Designing an antibody against a DUF4160 protein

The starting design is an antibody Fv that sits against a positively charged helix of its target, a DUF4160 domain-containing protein from Bacteroidota.

Starting design: VH: QVQLVQSGAEVKKPGASVKVSCKASGYTFTNYDIEWVRQAPRQGLEWMGEIRPSFPYIRLNQKFKDRVTMTRDTSTSTVYMELSSLRSEDTAVYYCARDDDDALFAYWGQGTLVTVSS VL: DIVMTQTPLSLSVTPGQPASISCRSSQSLSLKGVPDQLYWYLHKPGQPPQLLIYEASNRASGVPDRFSGSGSGTDFTLKISRVEAEDVGVYYCMQYYEDPVTFGGGTKVEIK

Target: MPTIIIVNGYRFYFYSNENDEPVHIHVEKAEGNAKYWLDPIQEAYSYDFTARQRKDIAKLVNEHCDTLKEAWYEYFK

Antibody residues are marked heavy or light and numbered sequentially along each chain. Heavy D33, E35, E50 and D99 form salt bridges with target K55. Heavy D102 and light E55 pair with target R52, and light D99 with target R54. Light Y96 and Y97 lie at the start of the helix, while heavy R52, F55 and Y57 rest farther along it.

All structures and outcomes here are model predictions, with no experiment behind them. Each candidate is made from, and compared with, the best design so far, called the working design.

1. Do heavy E50->S, heavy F55->G and light K32->Y affect binding? They seem to: predicted binding weakens greatly. Heavy E50 pairs with target K55 in the working design, heavy F55 lies against target N62, and light K32 has no lasting contact. The candidate cannot be placed reliably, so the loss of a charge and a ring is only a plausible explanation.

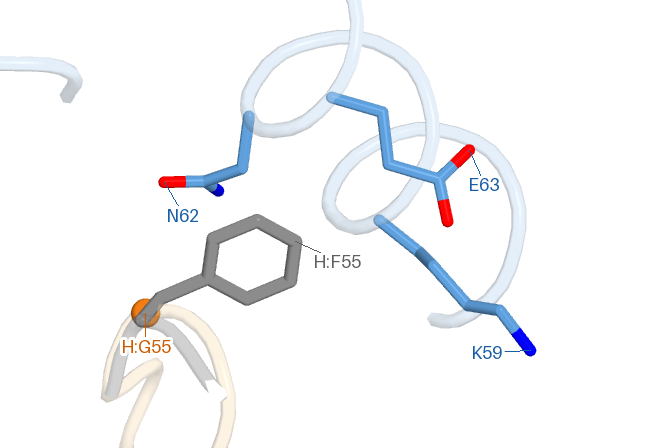
Heavy F55->G overlaid on the earlier pose near target K59, N62 and E63, with the old side chain gray, the new orange and the target blue. Each close-up shows one of several predicted models, with close polar atoms joined by dashes; a bond that most other predictions lack is treated as absent in the text.

2. Would one expect heavy D99->N, D102->G and L104->Q to weaken binding? Yes, much weaker binding is expected. The mutations remove acidic partners of target K55 and R52, and put a polar group in place of a leucine that grazes both. No dependable pose emerges, but poorer charge matching is a reasonable suspect.

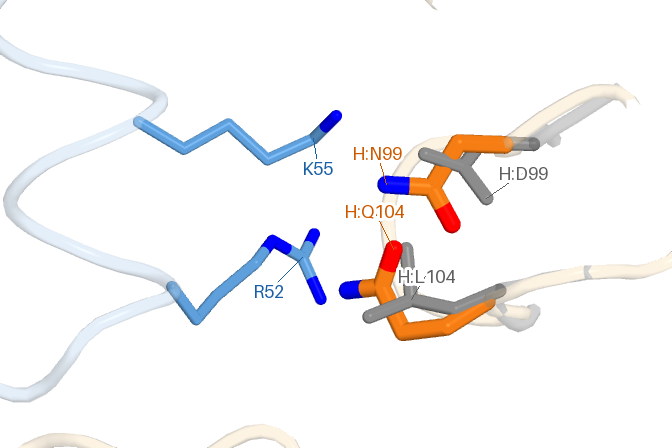
Heavy L104->Q and D99->N overlaid on the earlier pose, with target R52 and K55.

3. What do heavy R52->D and F55->D mean for binding? It is predicted to fall sharply. Short acids replace the large side chains resting on target K59 and N62, and the candidate's position becomes uncertain. Extra negative charge apparently cannot stand in for that packing, even beside a basic helix.

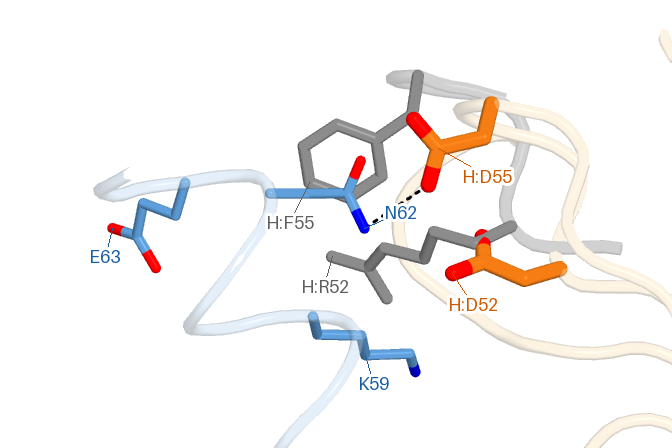
Heavy F55->D and R52->D beside target K59, N62 and E63.

4. With heavy D33->M, light L31->K and light D99->E, does the antibody hold on as well as before? Yes, and far better in the prediction. Heavy M33 trades a salt bridge for packing against target K55. Where leucine only brushes target T50 and Q53, light K31 packs against both and hydrogen-bonds to target Q53 and the D48 backbone. Light E99 keeps the salt bridge to target R54. Any of these may contribute, and all three enter the working design.

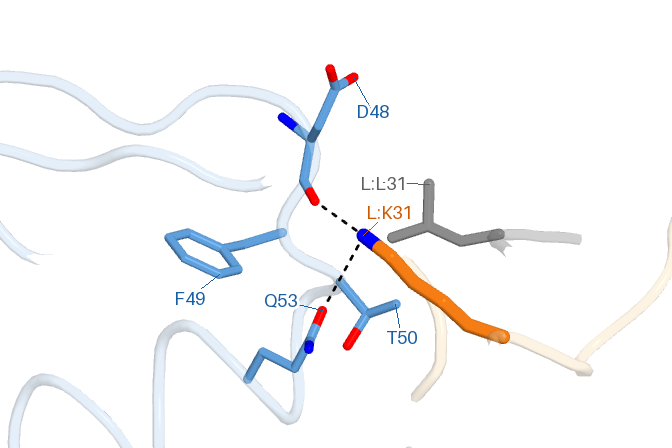
Light L31->K with target D48, F49, T50 and Q53.

5. Do light K31->H and Q37->L make a difference? Apparently so: modelled binding is much weaker. Light H31 keeps the bond to the target D48 backbone but lets go of target Q53. Light L37 still touches target R52, but its side chain cannot hydrogen-bond, and light Y39 loses its bond to that arginine too. The thinner polar network probably contributes.

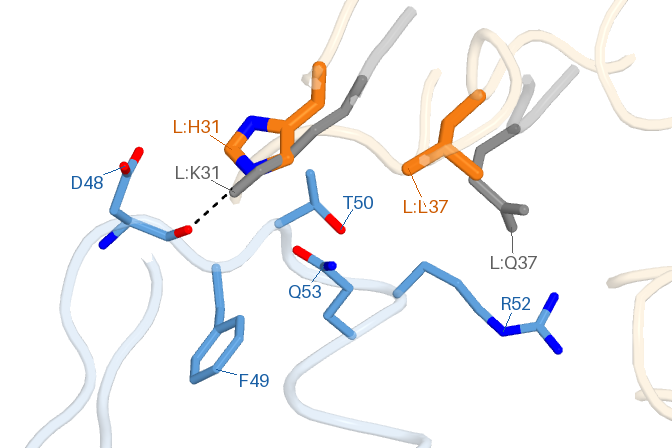
Light K31->H and Q37->L near target D48, T50, R52 and Q53.

6. Should one anticipate poorer binding from heavy D102->G and light G33->N? Yes, weaker binding is predicted. Glycine gives up the salt bridge to target R52, while light N33 finds no steady partner. The bridge from heavy E35 to target K55 also disappears, suggesting that both basic residues are less well held.

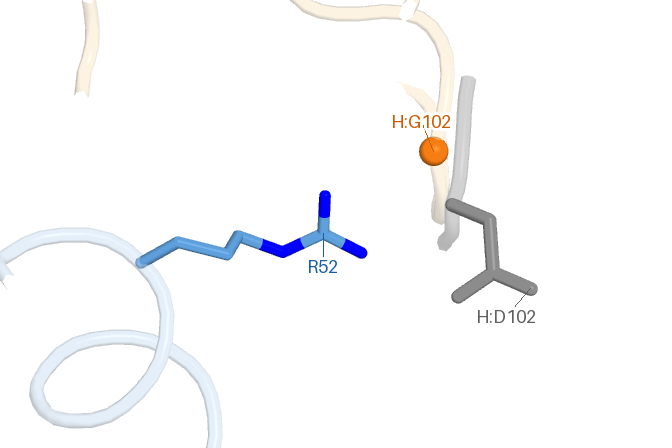
Heavy D102->G beside target R52.

7. What follows from heavy R59->K and L104->Q? Computed binding is reduced. Heavy K59 gains a salt bridge to target E43 while staying near the like charge of target R54, and heavy Q104 swaps packing on target K55 for a hydrogen bond. However, heavy E35 loses its bridge to target K55, and light Y39 and Y96 lose hydrogen bonds to target R52. These losses may outweigh the gains.

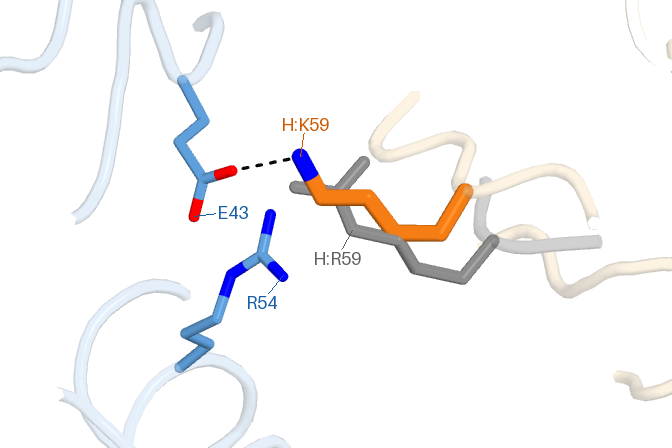
Heavy R59->K with target E43 and R54.

8. Does a candidate with heavy R59->K and light Q37->G hold on equally well? No, it is predicted to hold less well. The bridge to target E43 appears again, but light G37 has no side chain to pack against or bond with target R52. The heavy E35 bridge and light Y96 backbone bond vanish again. Neither candidate separates the lysine's effect from its companion's.

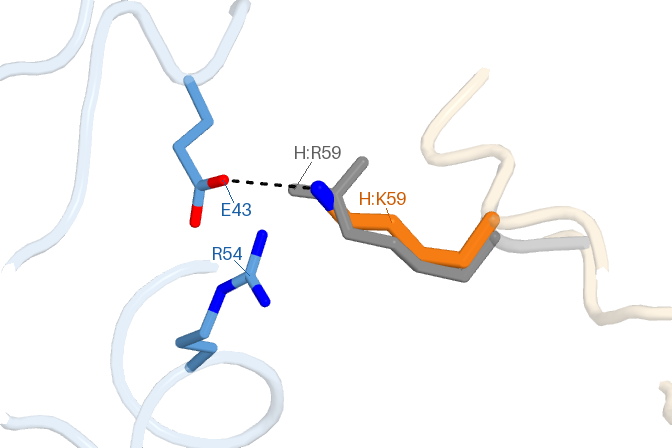
Heavy R59->K in this candidate, near target E43 and R54.

9. Do heavy S54->Q and Y57->W alter binding? They don't appear to: the prediction is about the same. Glutamine preserves the hydrogen bond to target N62. Tryptophan keeps contact with target A58 and reaches target K55, while heavy F55 slips off target A58. The exchanges may balance out, and the working design stays as it is.

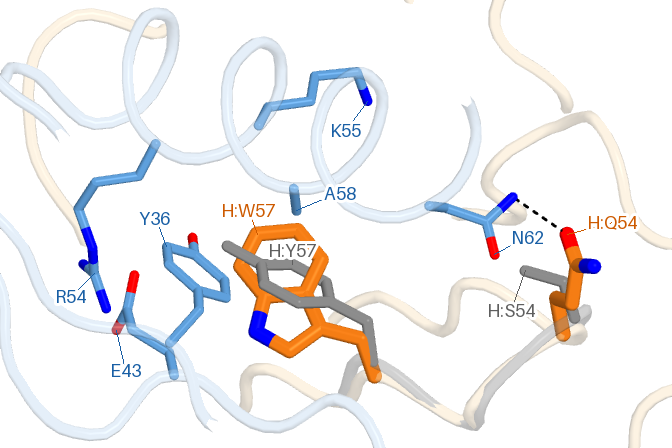
Heavy Y57->W and S54->Q among target Y36, E43, R54, K55, A58 and N62.

10. Would heavy R52->Q and D101->H be expected to weaken binding? No, better binding is expected. Heavy R52 packs against target K59 but brings a positive charge close to target K55, and heavy D101 forms a salt bridge with target K59. Their replacements hardly touch the target. Relief of repulsion could explain a gain despite the lost contacts, though neither mutation is tested alone. Both join the working design.

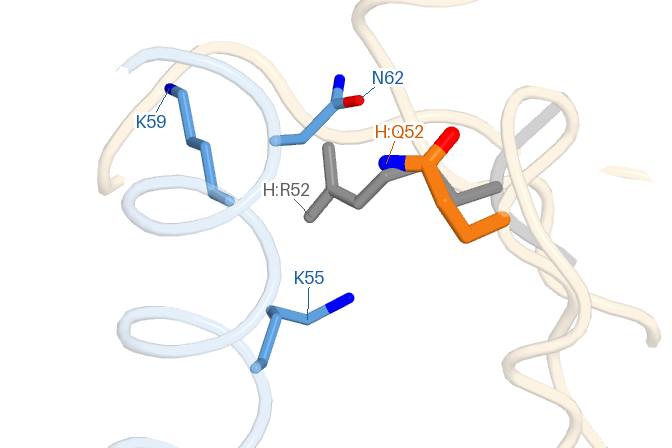
Heavy R52->Q near target K55, K59 and N62.

11. What is the consequence of heavy P56->V and light Q37->F? Predicted binding drops steeply. Heavy position 56 only grazes target I41 either way. Light F37 lies against target T50 and R52, but that arginine loses its hydrogen bonds from light positions 37 and 39 and its salt bridge with light E55. A nonpolar ring seems a poor substitute for these partners.

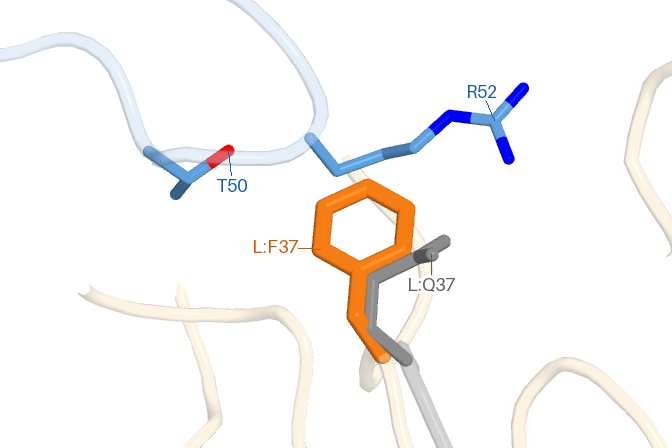
Light Q37->F beside target T50 and R52.

12. Is the hold as good with heavy F55->V, heavy Y57->L and light K31->L? No, the modelled hold is far weaker. The smaller heavy side chains touch target I41 and Q42 but leave target A58 and N62. Light L31 forfeits the hydrogen bonds to target D48 and Q53. Both ends of the site lose contacts, so the cost may be shared.

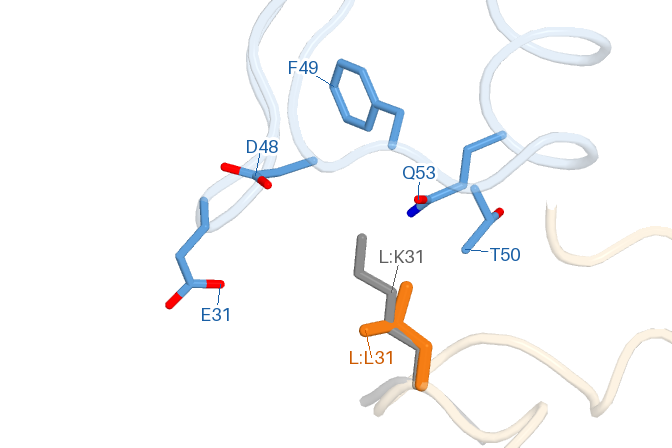
Light K31->L with target E31, D48, F49, T50 and Q53.

13. Do heavy R59->E, light V34->L and light Y39->T change binding? They seem to: computed binding is much poorer. Glutamate removes a like charge near target R54, but also the packing there and a hydrogen bond to the target A51 backbone. Light T39 falls short of target R52, while light L34 keeps contact with target Q53. New contacts between heavy H101 and target D56 apparently fail to compensate.

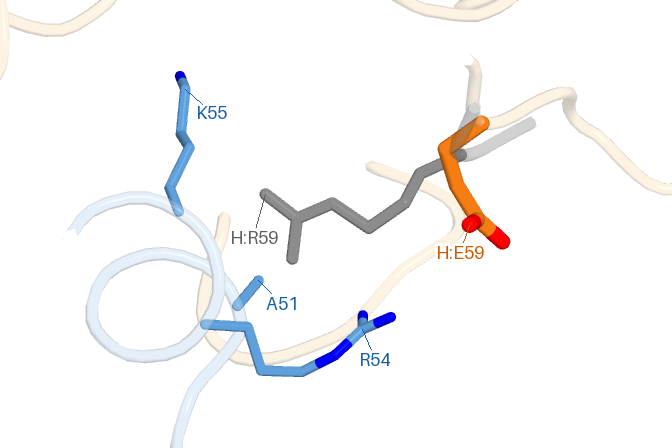
Heavy R59->E near target A51, R54 and K55.

14. Would one anticipate weaker binding with heavy S54->K and light K31->L? Yes, a large loss is predicted. Heavy K54 merely skims target N62, where serine makes a hydrogen bond. Light L31 again drops the bonds to target D48 and Q53, and light V34 comes away from target Q53. Losing polar contacts at both edges without replacement may explain the result.

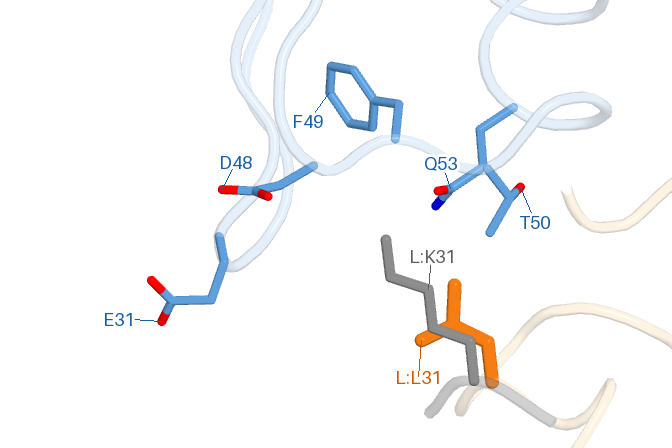
Light K31->L in this candidate, beside target E31, D48, F49, T50 and Q53.

15. What do light K31->G, Q37->Y and Y97->S do to binding? They greatly reduce it in the model. Light G31 makes no lasting contact. Light S97 retains the backbone bond to target A51 but stops packing against target T50. Light Y37 touches target R52 without hydrogen-bonding, and light Y39 loses its bond as well. This echoes leucine and phenylalanine at light position 37, making that mutation a suspect.

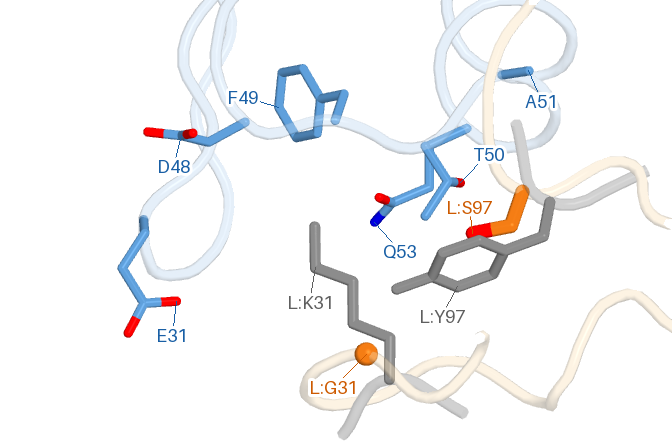
Light K31->G and Y97->S near target D48, T50, A51 and Q53.

16. Does the antibody hold on as well with heavy S54->N and light K31->G? Yes, and it is predicted to hold better. Heavy N54 keeps the hydrogen bond to target N62 and adds packing. Light G31 surrenders the lysine's contacts, but neighbouring light K32 takes over the bond to the target D48 backbone. Heavy Y57 also gains packing and a hydrogen bond at target R54. Light K31 thus seems dispensable when other residues compensate. Both mutations enter the working design.

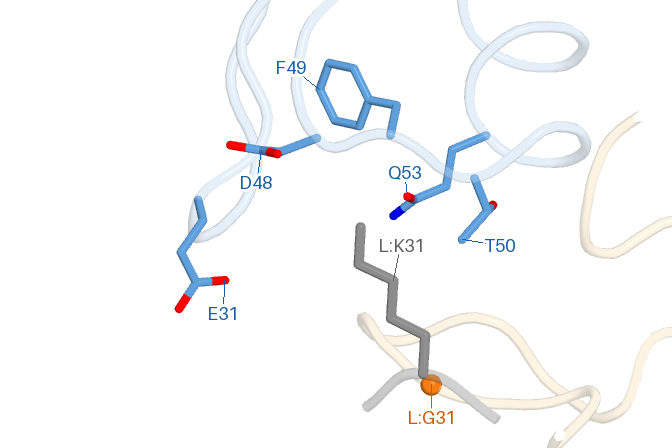
Light K31->G with target E31, D48, F49, T50 and Q53.

17. Do light Y39->N and Y96->L influence binding? It appears so: predicted binding weakens greatly. Light N39 loses the hydrogen bond to target R52. Light L96 makes backbone bonds to target A51 and R52, but no longer packs against target A51 or K55. Heavy M33 also leaves target K55, and hydrogen bonds to target N62 break. The tyrosines may help seat the whole helix.

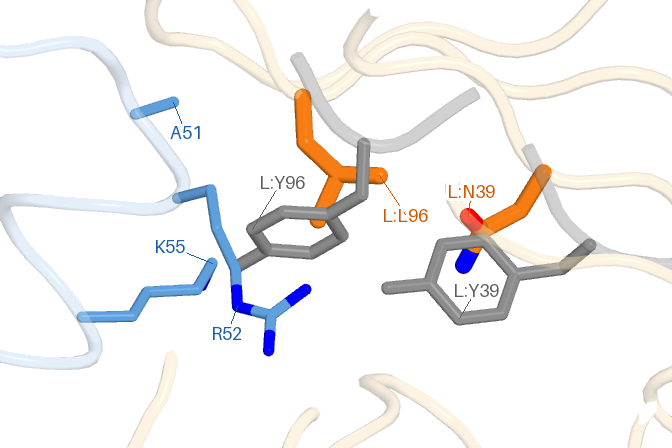
Light Y96->L and Y39->N beside target A51, R52 and K55.

18. Should heavy M33->D and light K32->R be expected to lessen binding? Yes, computed binding is weaker. Heavy D33 exchanges packing for salt bridges with target K55 and K59, and light R32 exchanges a bond to the target D48 backbone for a salt bridge. Meanwhile heavy T30 and N54 lose their hydrogen bonds to target N62. The new charge pairs may not repay those losses and the cost of shedding water.

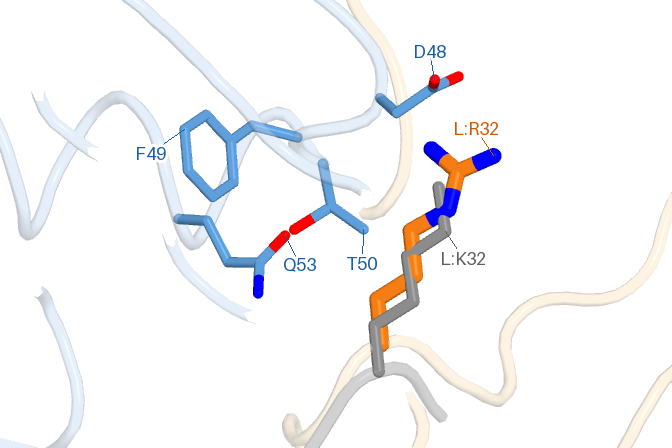
Light K32->R with target D48, F49, T50 and Q53.

The best design overall is candidate 16, predicted to bind far better than the start. It carries heavy D33->M, R52->Q, S54->N and D101->H, with light L31->G and D99->E.

Final design: VH: QVQLVQSGAEVKKPGASVKVSCKASGYTFTNYMIEWVRQAPRQGLEWMGEIQPNFPYIRLNQKFKDRVTMTRDTSTSTVYMELSSLRSEDTAVYYCARDDHDALFAYWGQGTLVTVSS VL: DIVMTQTPLSLSVTPGQPASISCRSSQSLSGKGVPDQLYWYLHKPGQPPQLLIYEASNRASGVPDRFSGSGSGTDFTLKISRVEAEDVGVYYCMQYYEEPVTFGGGTKVEIK

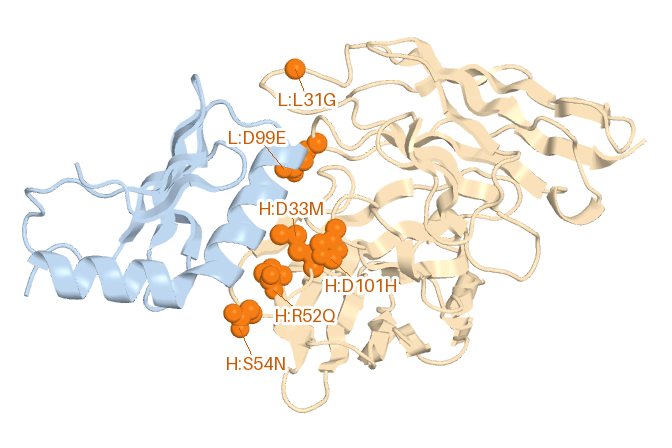
The final complex, with the target pale blue, the antibody pale orange and side chains that differ from the start as orange spheres.

The predictions favor a binder that gives the target's basic helix well-placed acids: heavy E35, E50 and D99 for target K55, heavy D102 and light E55 for target R52, and light E99 for target R54. Around target R52 they also favor hydrogen-bonding side chains, light Q37 and Y39. Aromatic heavy F55 and Y57 and light Y96 and Y97 supply packing, joined by heavy M33. At the edges, they favor a neutral polar residue at heavy position 54 for target N62, and a donor such as light K32 for the target D48 backbone.

They disfavor candidates that strip away those acids, shrink the aromatic rings, or replace light Q37 with glycine, leucine or an aromatic residue. Charge alone is a poor guide: the best design drops heavy R52 but keeps heavy R59, which bonds to the target backbone, and added salt bridges repeatedly accompany weaker predicted binding. Because the mutations come in groups, each preference is an inference, but together they argue against gaining a contact at the expense of the network around target R52, K55 and N62.